# Fitting a nanobody to a mixed polar and nonpolar site on a RidA family protein

A surface that mixes charged and nonpolar side chains poses a chemical dilemma. Covering its hydrocarbon is favorable, but stripping water from the neighboring charges is costly. The site considered here, on a RidA family protein from Paraburkholderia, was of this kind, with glutamates beside proline, leucine and isoleucine on helices next to a stretch of strand. All structures and outcomes described here came from model predictions rather than experiments.

Target sequence: MEQSMRYSALGSLTSPKTKQRDNNPTIRPKLRWLMMSGNAHLLSSKRISTSIEEQSENVWRSTIDALEKAGMTVHDIVKVTQYLKLEEHIPLYSAIRDKYLEGAMPASTLLVVPHLDPSSRLVDVEIIAAKDDLEFSTKQ

Starting nanobody sequence: QLQLVESGGGLVQAGGSLRLSCTASGSTYGMGWFRQGPGKEREFVAVISTRSGSTYYVDSVKGRFTISRDNAKNTLYLQMNSLKSEDTAVYYCAAYVDYGSGGLYWGKGTRVTVSS

Here is the predicted structure of the unmutated complex.
């Protein structure tokens, strides 16, 4: 059984069908969660870039793609946890991240760690996102 | 809130040299330089760690640019030699003050123009 990347989304339950709110229109929030690890184990022949620039771009592009597939944006991120192998990479990585965050200000933790898997990995990013879906969707 | 003030920008002919300075109002874990050319995105240039002295440069400036820091003055320097027209940009000082947020503080920038 292969284990490479994990996504977790927690939906909320709606009320039973027999229960109605008399104060119409009623907004019924439905909280959805996305928990994403960027720590992918490469089992193919594709090599990870040796460049922190490319790795940082790739990990954030992948994060955006995952959010989009979940119907979310970077503004739905509530927490970012970031692992870098080298301290001197922090300014370059952070500038790339901030470009992708487009002004969003999630809670942020950054650690410098001695090893990432595979050993060519210079950066890894985990996020937690949450979106409050209202019953009146503004999108058809 | 950390303040960063750059100076030393100006007009220089290709092949010339300039030295940029950036003074920080408080302690940092590291400082670096970014630049933004006309119509381009801001790009990384160089960084130096206050704690370890480790440096990292973008490939296009290696051998031409030298980053250094005077810890007593909280001042970062960028010595730019053998300047080329593609080095024309607004140069921004950046700093990080901890690892936890991963956030950067930015100066207002100093303009460097390299004439051919």
């Amino acid at each position: 059984m292969e284990q490479s990347m994990r996504y977790s989304a927690l939906g909320s339950l709606t009320s039973p069908k027999t229960k109605q709110r008399d104060n119409n229109p009623t907004i019924r929030p439905k909280l959805r969660w996305l928990m994403m690890s960027g720590n992918a184990h490469l089992l193919s022949s594709k090599r990870i870039s040796t460049s922190i620039e490319e790795q940082s771009e790739n990990v954030w592009r992948s994060t955006i793609d995952a959010l989009e597939k979940a119907g979310m944006t970077v503004h739905d991120i509530v927490k970012v946890t970031q692992y870098l192998k080298l301290e001197e990479h922090i300014p370059l990585y952070s500038a790339i991240r901030d470009k992708y965050l487009e002004g969003a200000m999630p809670a942020s933790t950054l650690l410098v760690v001695p090893h990432l898997d595979p050993s060519s990995r210079l950066v890894d990013v985990e996020i937690i996102a949450a979106k409050d879906d209202l019953e009146f969707s503004t999108k058809q | 809130q950390l303040q960063l003030v750059e100076s030393g920008g100006g007009l220089v002919q290709a092949g010339g040299s300039l030295r940029l300075s950036c003074t920080a109002s408080g302690s940092t874990y590291g400082m670096g330089w970014f630049r933004q050319g006309p119509g381009k995105e801001r790009e990384f240039v160089a960084v130096i760690s206050t704690r370890s002295g480790s440096t990292y440069y973008v490939d296009s400036v290696k051998g031409r640019f030298t980053i250094s820091r005077d810890n007593a003055k909280n001042t970062l320097y960028l010595q730019m030699n053998s300047l080329k027209s593609e080095d024309t940009a607004v140069y921004y000082c950046a700093a990080y003050v901890d690892y936890g947020s991963g956030g950067l503080y930015w100066g207002k920038g100093t303009r460097v123009t390299v004439s051919s």

Numbering runs sequentially along each chain and follows no antibody scheme. At the start, the binder's Phe34, Phe44, Tyr96, Leu104 and Trp106 covered a helical patch running from the target's Ile90 to Ala95. Binder residues Val47, Ser49, Ser54 and Tyr56 met the acidic region around target Glu87 and Glu88, while binder Tyr99 and Gly100 made backbone hydrogen bonds to the strand. Each candidate was compared with the incumbent, the best design up to that point.

## Gly102→Trp

Mutating binder Gly102 to tryptophan weakened the modelled interaction. The glycine had only grazed target Arg97 and Ser108, and the candidate could not be placed reliably. The loop may have lacked room for an indole, or needed glycine's backbone freedom.

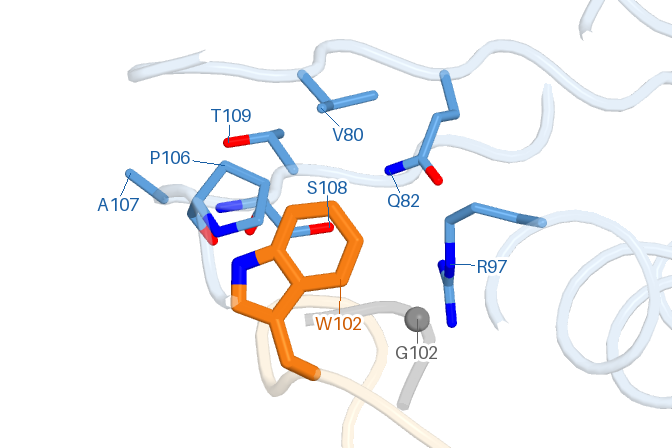
Gly102→Trp laid onto the earlier pose, with the old residue in gray, the new in orange, and target residues including Arg97 and Ser108 in blue. Only one of the repeated predictions is pictured each time, with dashes for its possible hydrogen bonds; the text counts only contacts that most of the models share.

## Tyr96→Phe

The Tyr96→Phe candidate underperformed in silico. Tyrosine had rested against target Ile90 and Pro91, whereas phenylalanine gave no dependable pose. The deleted hydroxyl had made no hydrogen bond to the target, so the contacts left this loss unexplained.

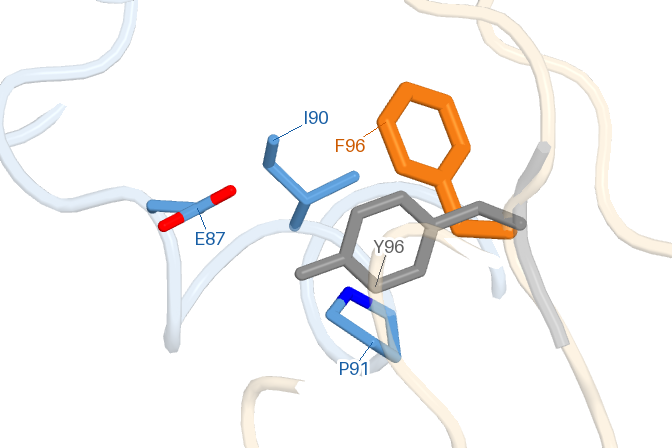
Tyr96→Phe beside target Glu87, Ile90 and Pro91.

## Ser49→Asp

Predicted affinity was lower with Ser49→Asp. Serine had touched target Glu87 and hydrogen-bonded to it, but the mutant had no convincing bound arrangement. Placing one carboxylate beside another probably caused repulsion.

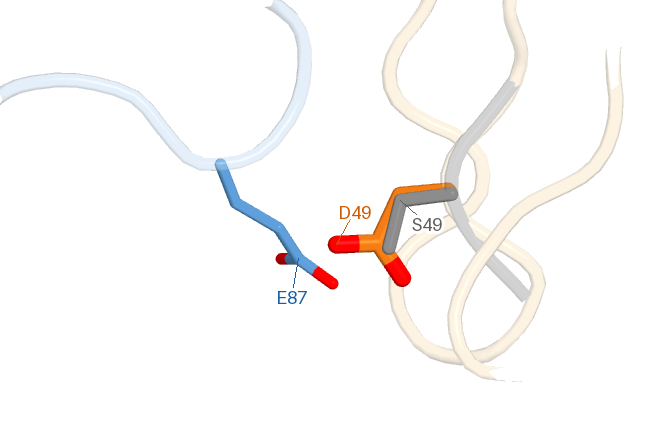
Ser49→Asp superimposed on the earlier pose, next to target Glu87.

## Val47→Leu

With Val47→Leu, the modelled interaction became weaker. Valine had fitted against target Glu88 and Pro91, and the leucine candidate's position was uncertain. Both side chains are nonpolar, which suggested a problem of length or branching.

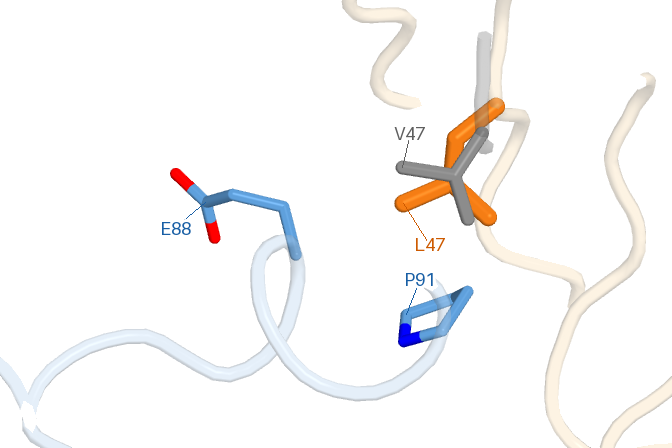
Val47→Leu with target Glu88 and Pro91.

## Ser54→Tyr

Ser54→Tyr lowered predicted affinity. The small serine had lain against target Glu88, and no trustworthy complex emerged with tyrosine. An aromatic ring may have been too bulky there.

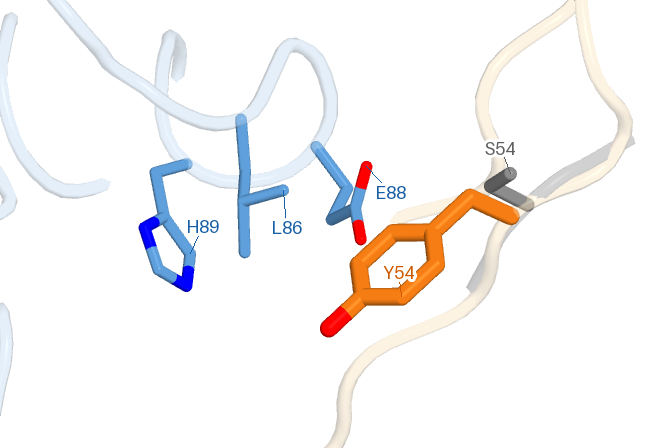
Ser54→Tyr overlaid on the earlier pose, near target Leu86, Glu88 and His89.

## Ser49→Ile

The Ser49→Ile candidate roughly matched the incumbent in silico and was not kept. Isoleucine gave up the hydrogen bond to target Glu87 but lay against both Glu87 and Glu88. Glutamate has nonpolar methylene groups beneath its charge, and contact with these may have offset the lost bond.

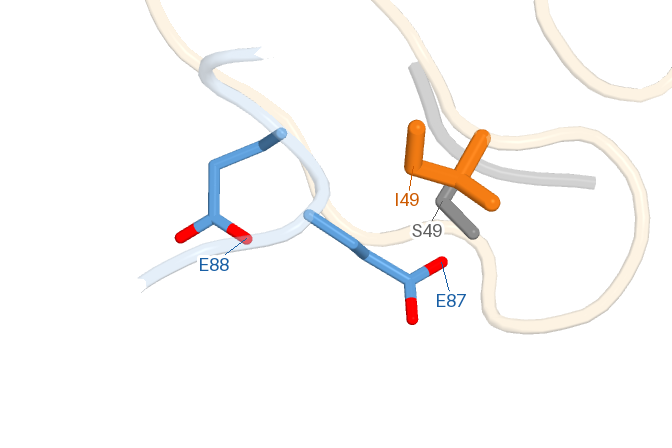
Ser49→Ile alongside target Glu87 and Glu88.

## Ser49→Asn

The mutation Ser49→Asn made the modelled interaction weaker. Asparagine could in principle have replaced serine's hydrogen bond to target Glu87, yet the candidate found no well-defined pose. Hydrogen-bonding capacity alone was apparently insufficient at this position.

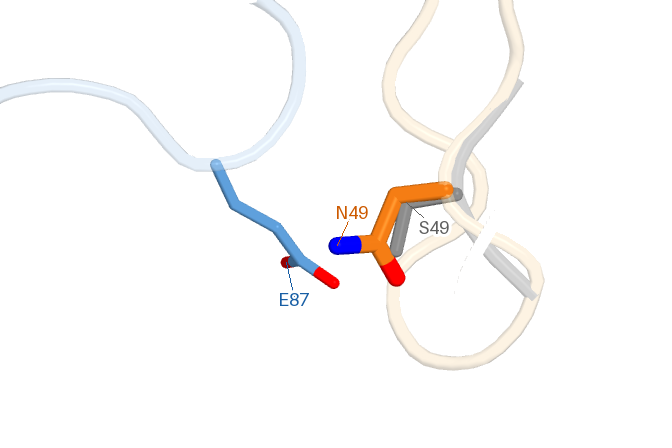
Ser49→Asn placed on the earlier pose, with target Glu87.

## Ser54→Leu

Ser54→Leu underperformed the incumbent in silico. Serine's contact with target Glu88 gave way to an unreliable placement of the binder. Since aromatic and aliphatic replacements had both lost ground, a small polar residue seemed better suited beside this charge.

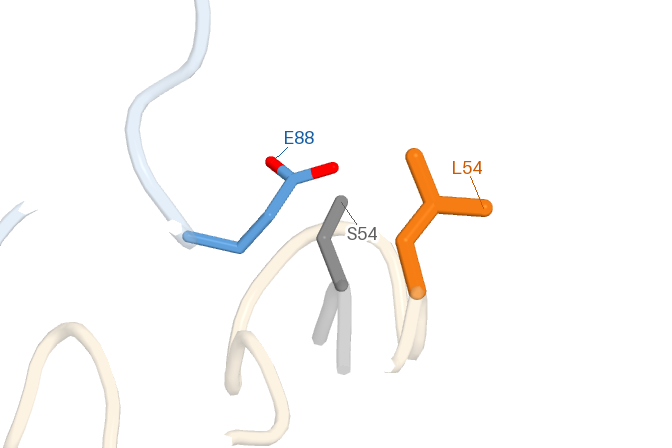
Ser54→Leu next to target Glu88.

## Ser49→Phe

Predicted affinity fell with Ser49→Phe. Where serine had bonded to target Glu87, phenylalanine yielded no credible binding geometry. Isoleucine had been tolerated, so the rigid, broad ring was a likelier cause than nonpolar character.

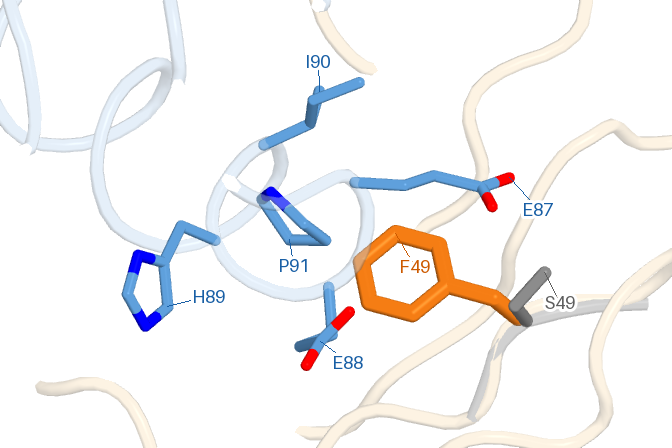
Ser49→Phe laid over the earlier pose, with target residues Glu87 through Pro91.

## Arg51→Tyr

Arg51→Tyr left predicted affinity essentially unchanged, and the incumbent stayed. Arginine and tyrosine each made only glancing contact with target Glu87. The arginine's positive charge therefore appeared to contribute little, despite its acidic neighbor.

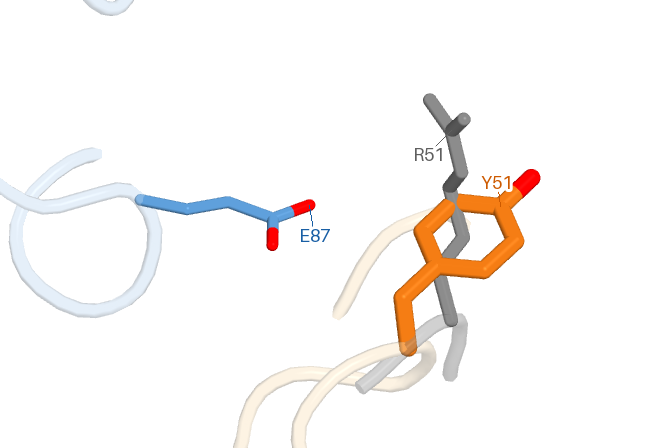
Arg51→Tyr near target Glu87.

## Tyr99→Lys

The binder mutation Tyr99→Lys made little difference to the modelled interaction and was set aside. Tyrosine had hydrogen-bonded to target Glu87, touched Ile90, Leu110 and Val112, and paired with the Leu110 backbone. Lysine held no persistent target contact.

Elsewhere, binder Ser49 gained contact with target Glu88, as did binder Tyr56 with target Leu92. Binder Val47 and Tyr96 lost contact with target Glu88 and Pro91, respectively. These shifts did not clearly explain why so well connected a residue was replaceable.

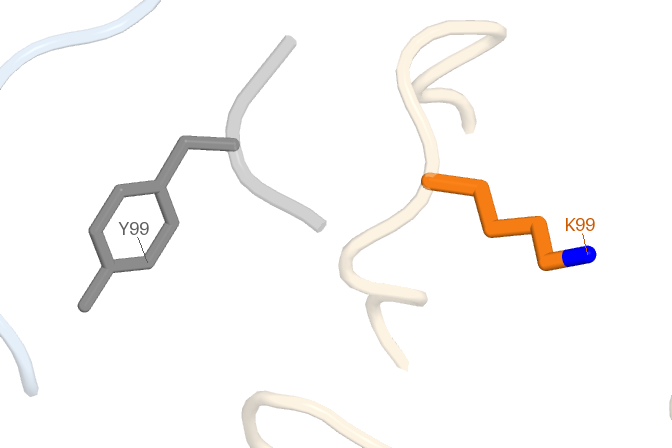
Tyr99→Lys with the old binder laid onto the new pose and no target residue near enough to draw.

## Gly100→Gln

The Gly100→Gln candidate performed about as well as the incumbent in silico. Glycine's backbone hydrogen bond to target Thr109 disappeared, and glutamine merely brushed Ser108 and Thr109. A new salt bridge between binder Arg51 and target Glu87 may have compensated. The starting design remained the incumbent.

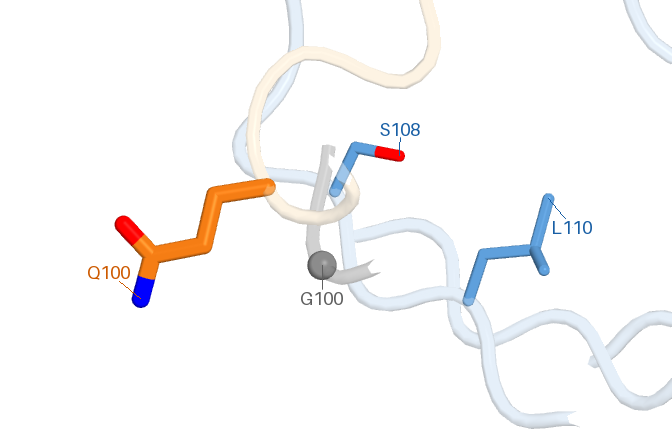
Gly100→Gln beside target Ser108 and Leu110.

## Ser49→Met

Ser49→Met made the modelled interaction far stronger, and this candidate became the incumbent. Methionine lost serine's hydrogen bond to target Glu87 and lay against both Glu87 and Glu88. Binder Tyr56 gained contact with target Leu92, while binder Tyr96 and Tyr99 stopped packing against target Pro91 and Leu110, respectively.

Isoleucine had reached the same glutamates without benefit, so the identity of the partners could not explain the gain. A flexible, unbranched side chain plausibly followed their methylene groups more closely than branched isoleucine or rigid phenylalanine could, without the cost of burying the polar end of aspartate or asparagine.

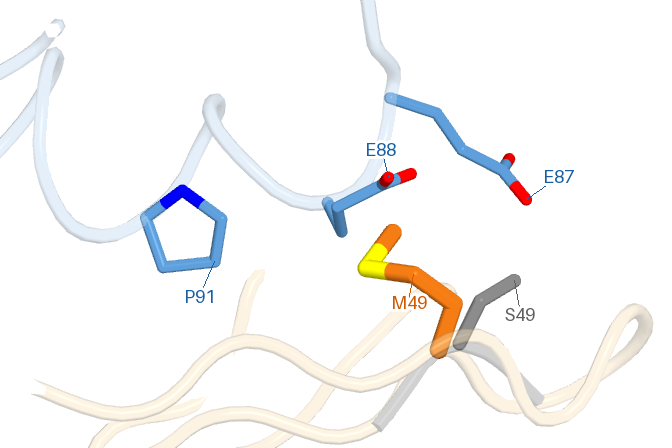
Ser49→Met with target Glu87, Glu88 and Pro91.

## Leu104→Asn

Added to the Met49 incumbent, Leu104→Asn lowered predicted affinity and was dropped. Leucine had spanned target Pro91, Ser94 and Ala95, whereas asparagine kept only Pro91 and hydrogen-bonded to its backbone. Binder Tyr96 picked up target Ser94, and binder Tyr56 lost contact with target Glu53. The new hydrogen bond probably failed to repay the loss of nonpolar coverage on the helix.

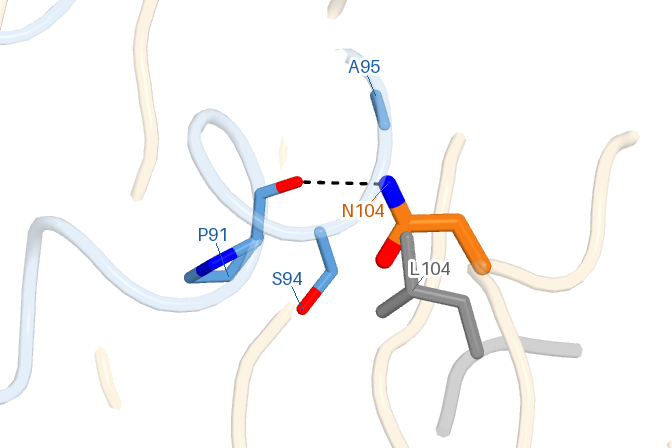
Leu104→Asn against target Pro91, Ser94 and Ala95.

## Tyr96→Leu

The Tyr96→Leu candidate outperformed the incumbent in silico, and Leu96 was carried forward with Met49. Leucine touched target Ile90, just as tyrosine had. The gains over the incumbent lay nearby, in hydrogen bonds from binder Tyr99 to target Glu87 and from the backbone of binder Ser101 to target Arg97.

A smaller aliphatic residue may have let the loop settle more favorably. Phenylalanine, which retained the ring, would not have offered that extra room.

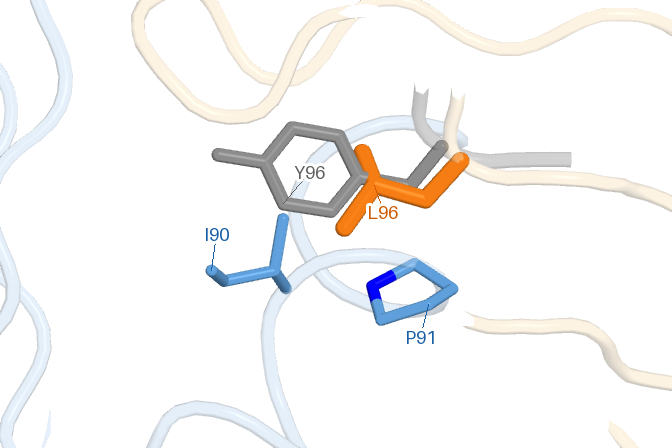
Tyr96→Leu beside target Ile90 and Pro91.

## Gly100→Ala

Predicted affinity held about level with Gly100→Ala, so glycine was retained. In this incumbent, binder Gly100 made its backbone hydrogen bond with target Leu110, and alanine preserved it. A bond between main-chain atoms could apparently accommodate the added methyl group.

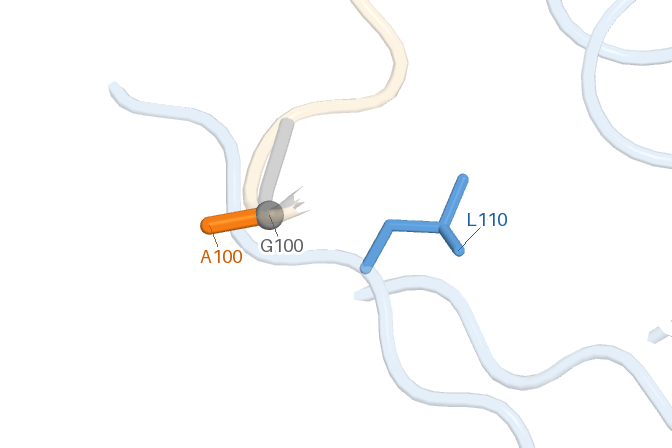
Gly100→Ala next to target Leu110.

## Ser49→Met with Tyr96→Leu

The best design of the series carried Ser49→Met and Tyr96→Leu. Its predicted affinity was far higher than that of the start, although the interface was modelled with only moderate confidence.

Final nanobody sequence: QLQLVESGGGLVQAGGSLRLSCTASGSTYGMGWFRQGPGKEREFVAVIMTRSGSTYYVDSVKGRFTISRDNAKNTLYLQMNSLKSEDTAVYYCAALVDYGSGGLYWGKGTRVTVSS

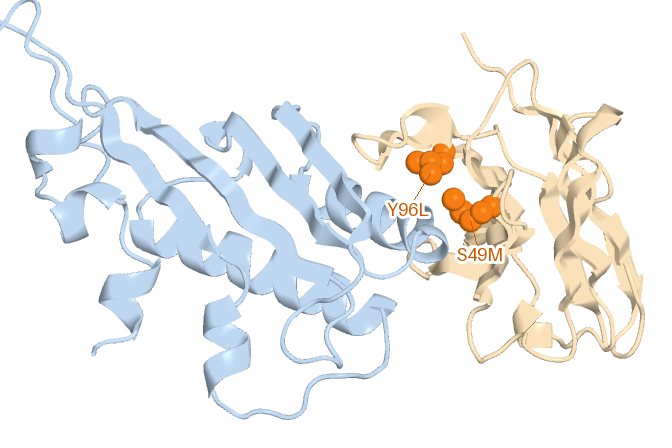
The whole final complex, with the target in pale blue, the binder in pale orange, and the binder's Met49 and Leu96 side chains as orange spheres.

The predictions favored nonpolar side chains of suitable shape on the target's helical face. Binder position 49 did best with flexible methionine against target Glu87 and Glu88, and position 96 with leucine on target Ile90. Compact Val47 and nonpolar Leu104, both touching target Pro91, outperformed their replacements, as did the binder's small Ser54. Binder Phe34, Phe44, Tyr56 and Trp106 completed the packing, and binder Glu41 formed a salt bridge with target Lys99, though none of these was varied.

Along the strand and the adjacent helix, the modelled interface relied largely on the binder's backbone. Its Gly100 bonded to target Leu110, its Ser101 to target Arg97 and Ser108, and its Gly102 to target Ser94 and Arg97. Binder positions 51, 99 and 100 tolerated the replacements tried but gained nothing from them.

In the binder, the predictions argued against large residues at 54 and 102, leucine at 47, phenylalanine at 49 or 96, aspartate or asparagine at 49, and asparagine at 104. Even beside the target's glutamates, they favored an uncharged side chain that fitted well over one that simply offered a hydrogen bond.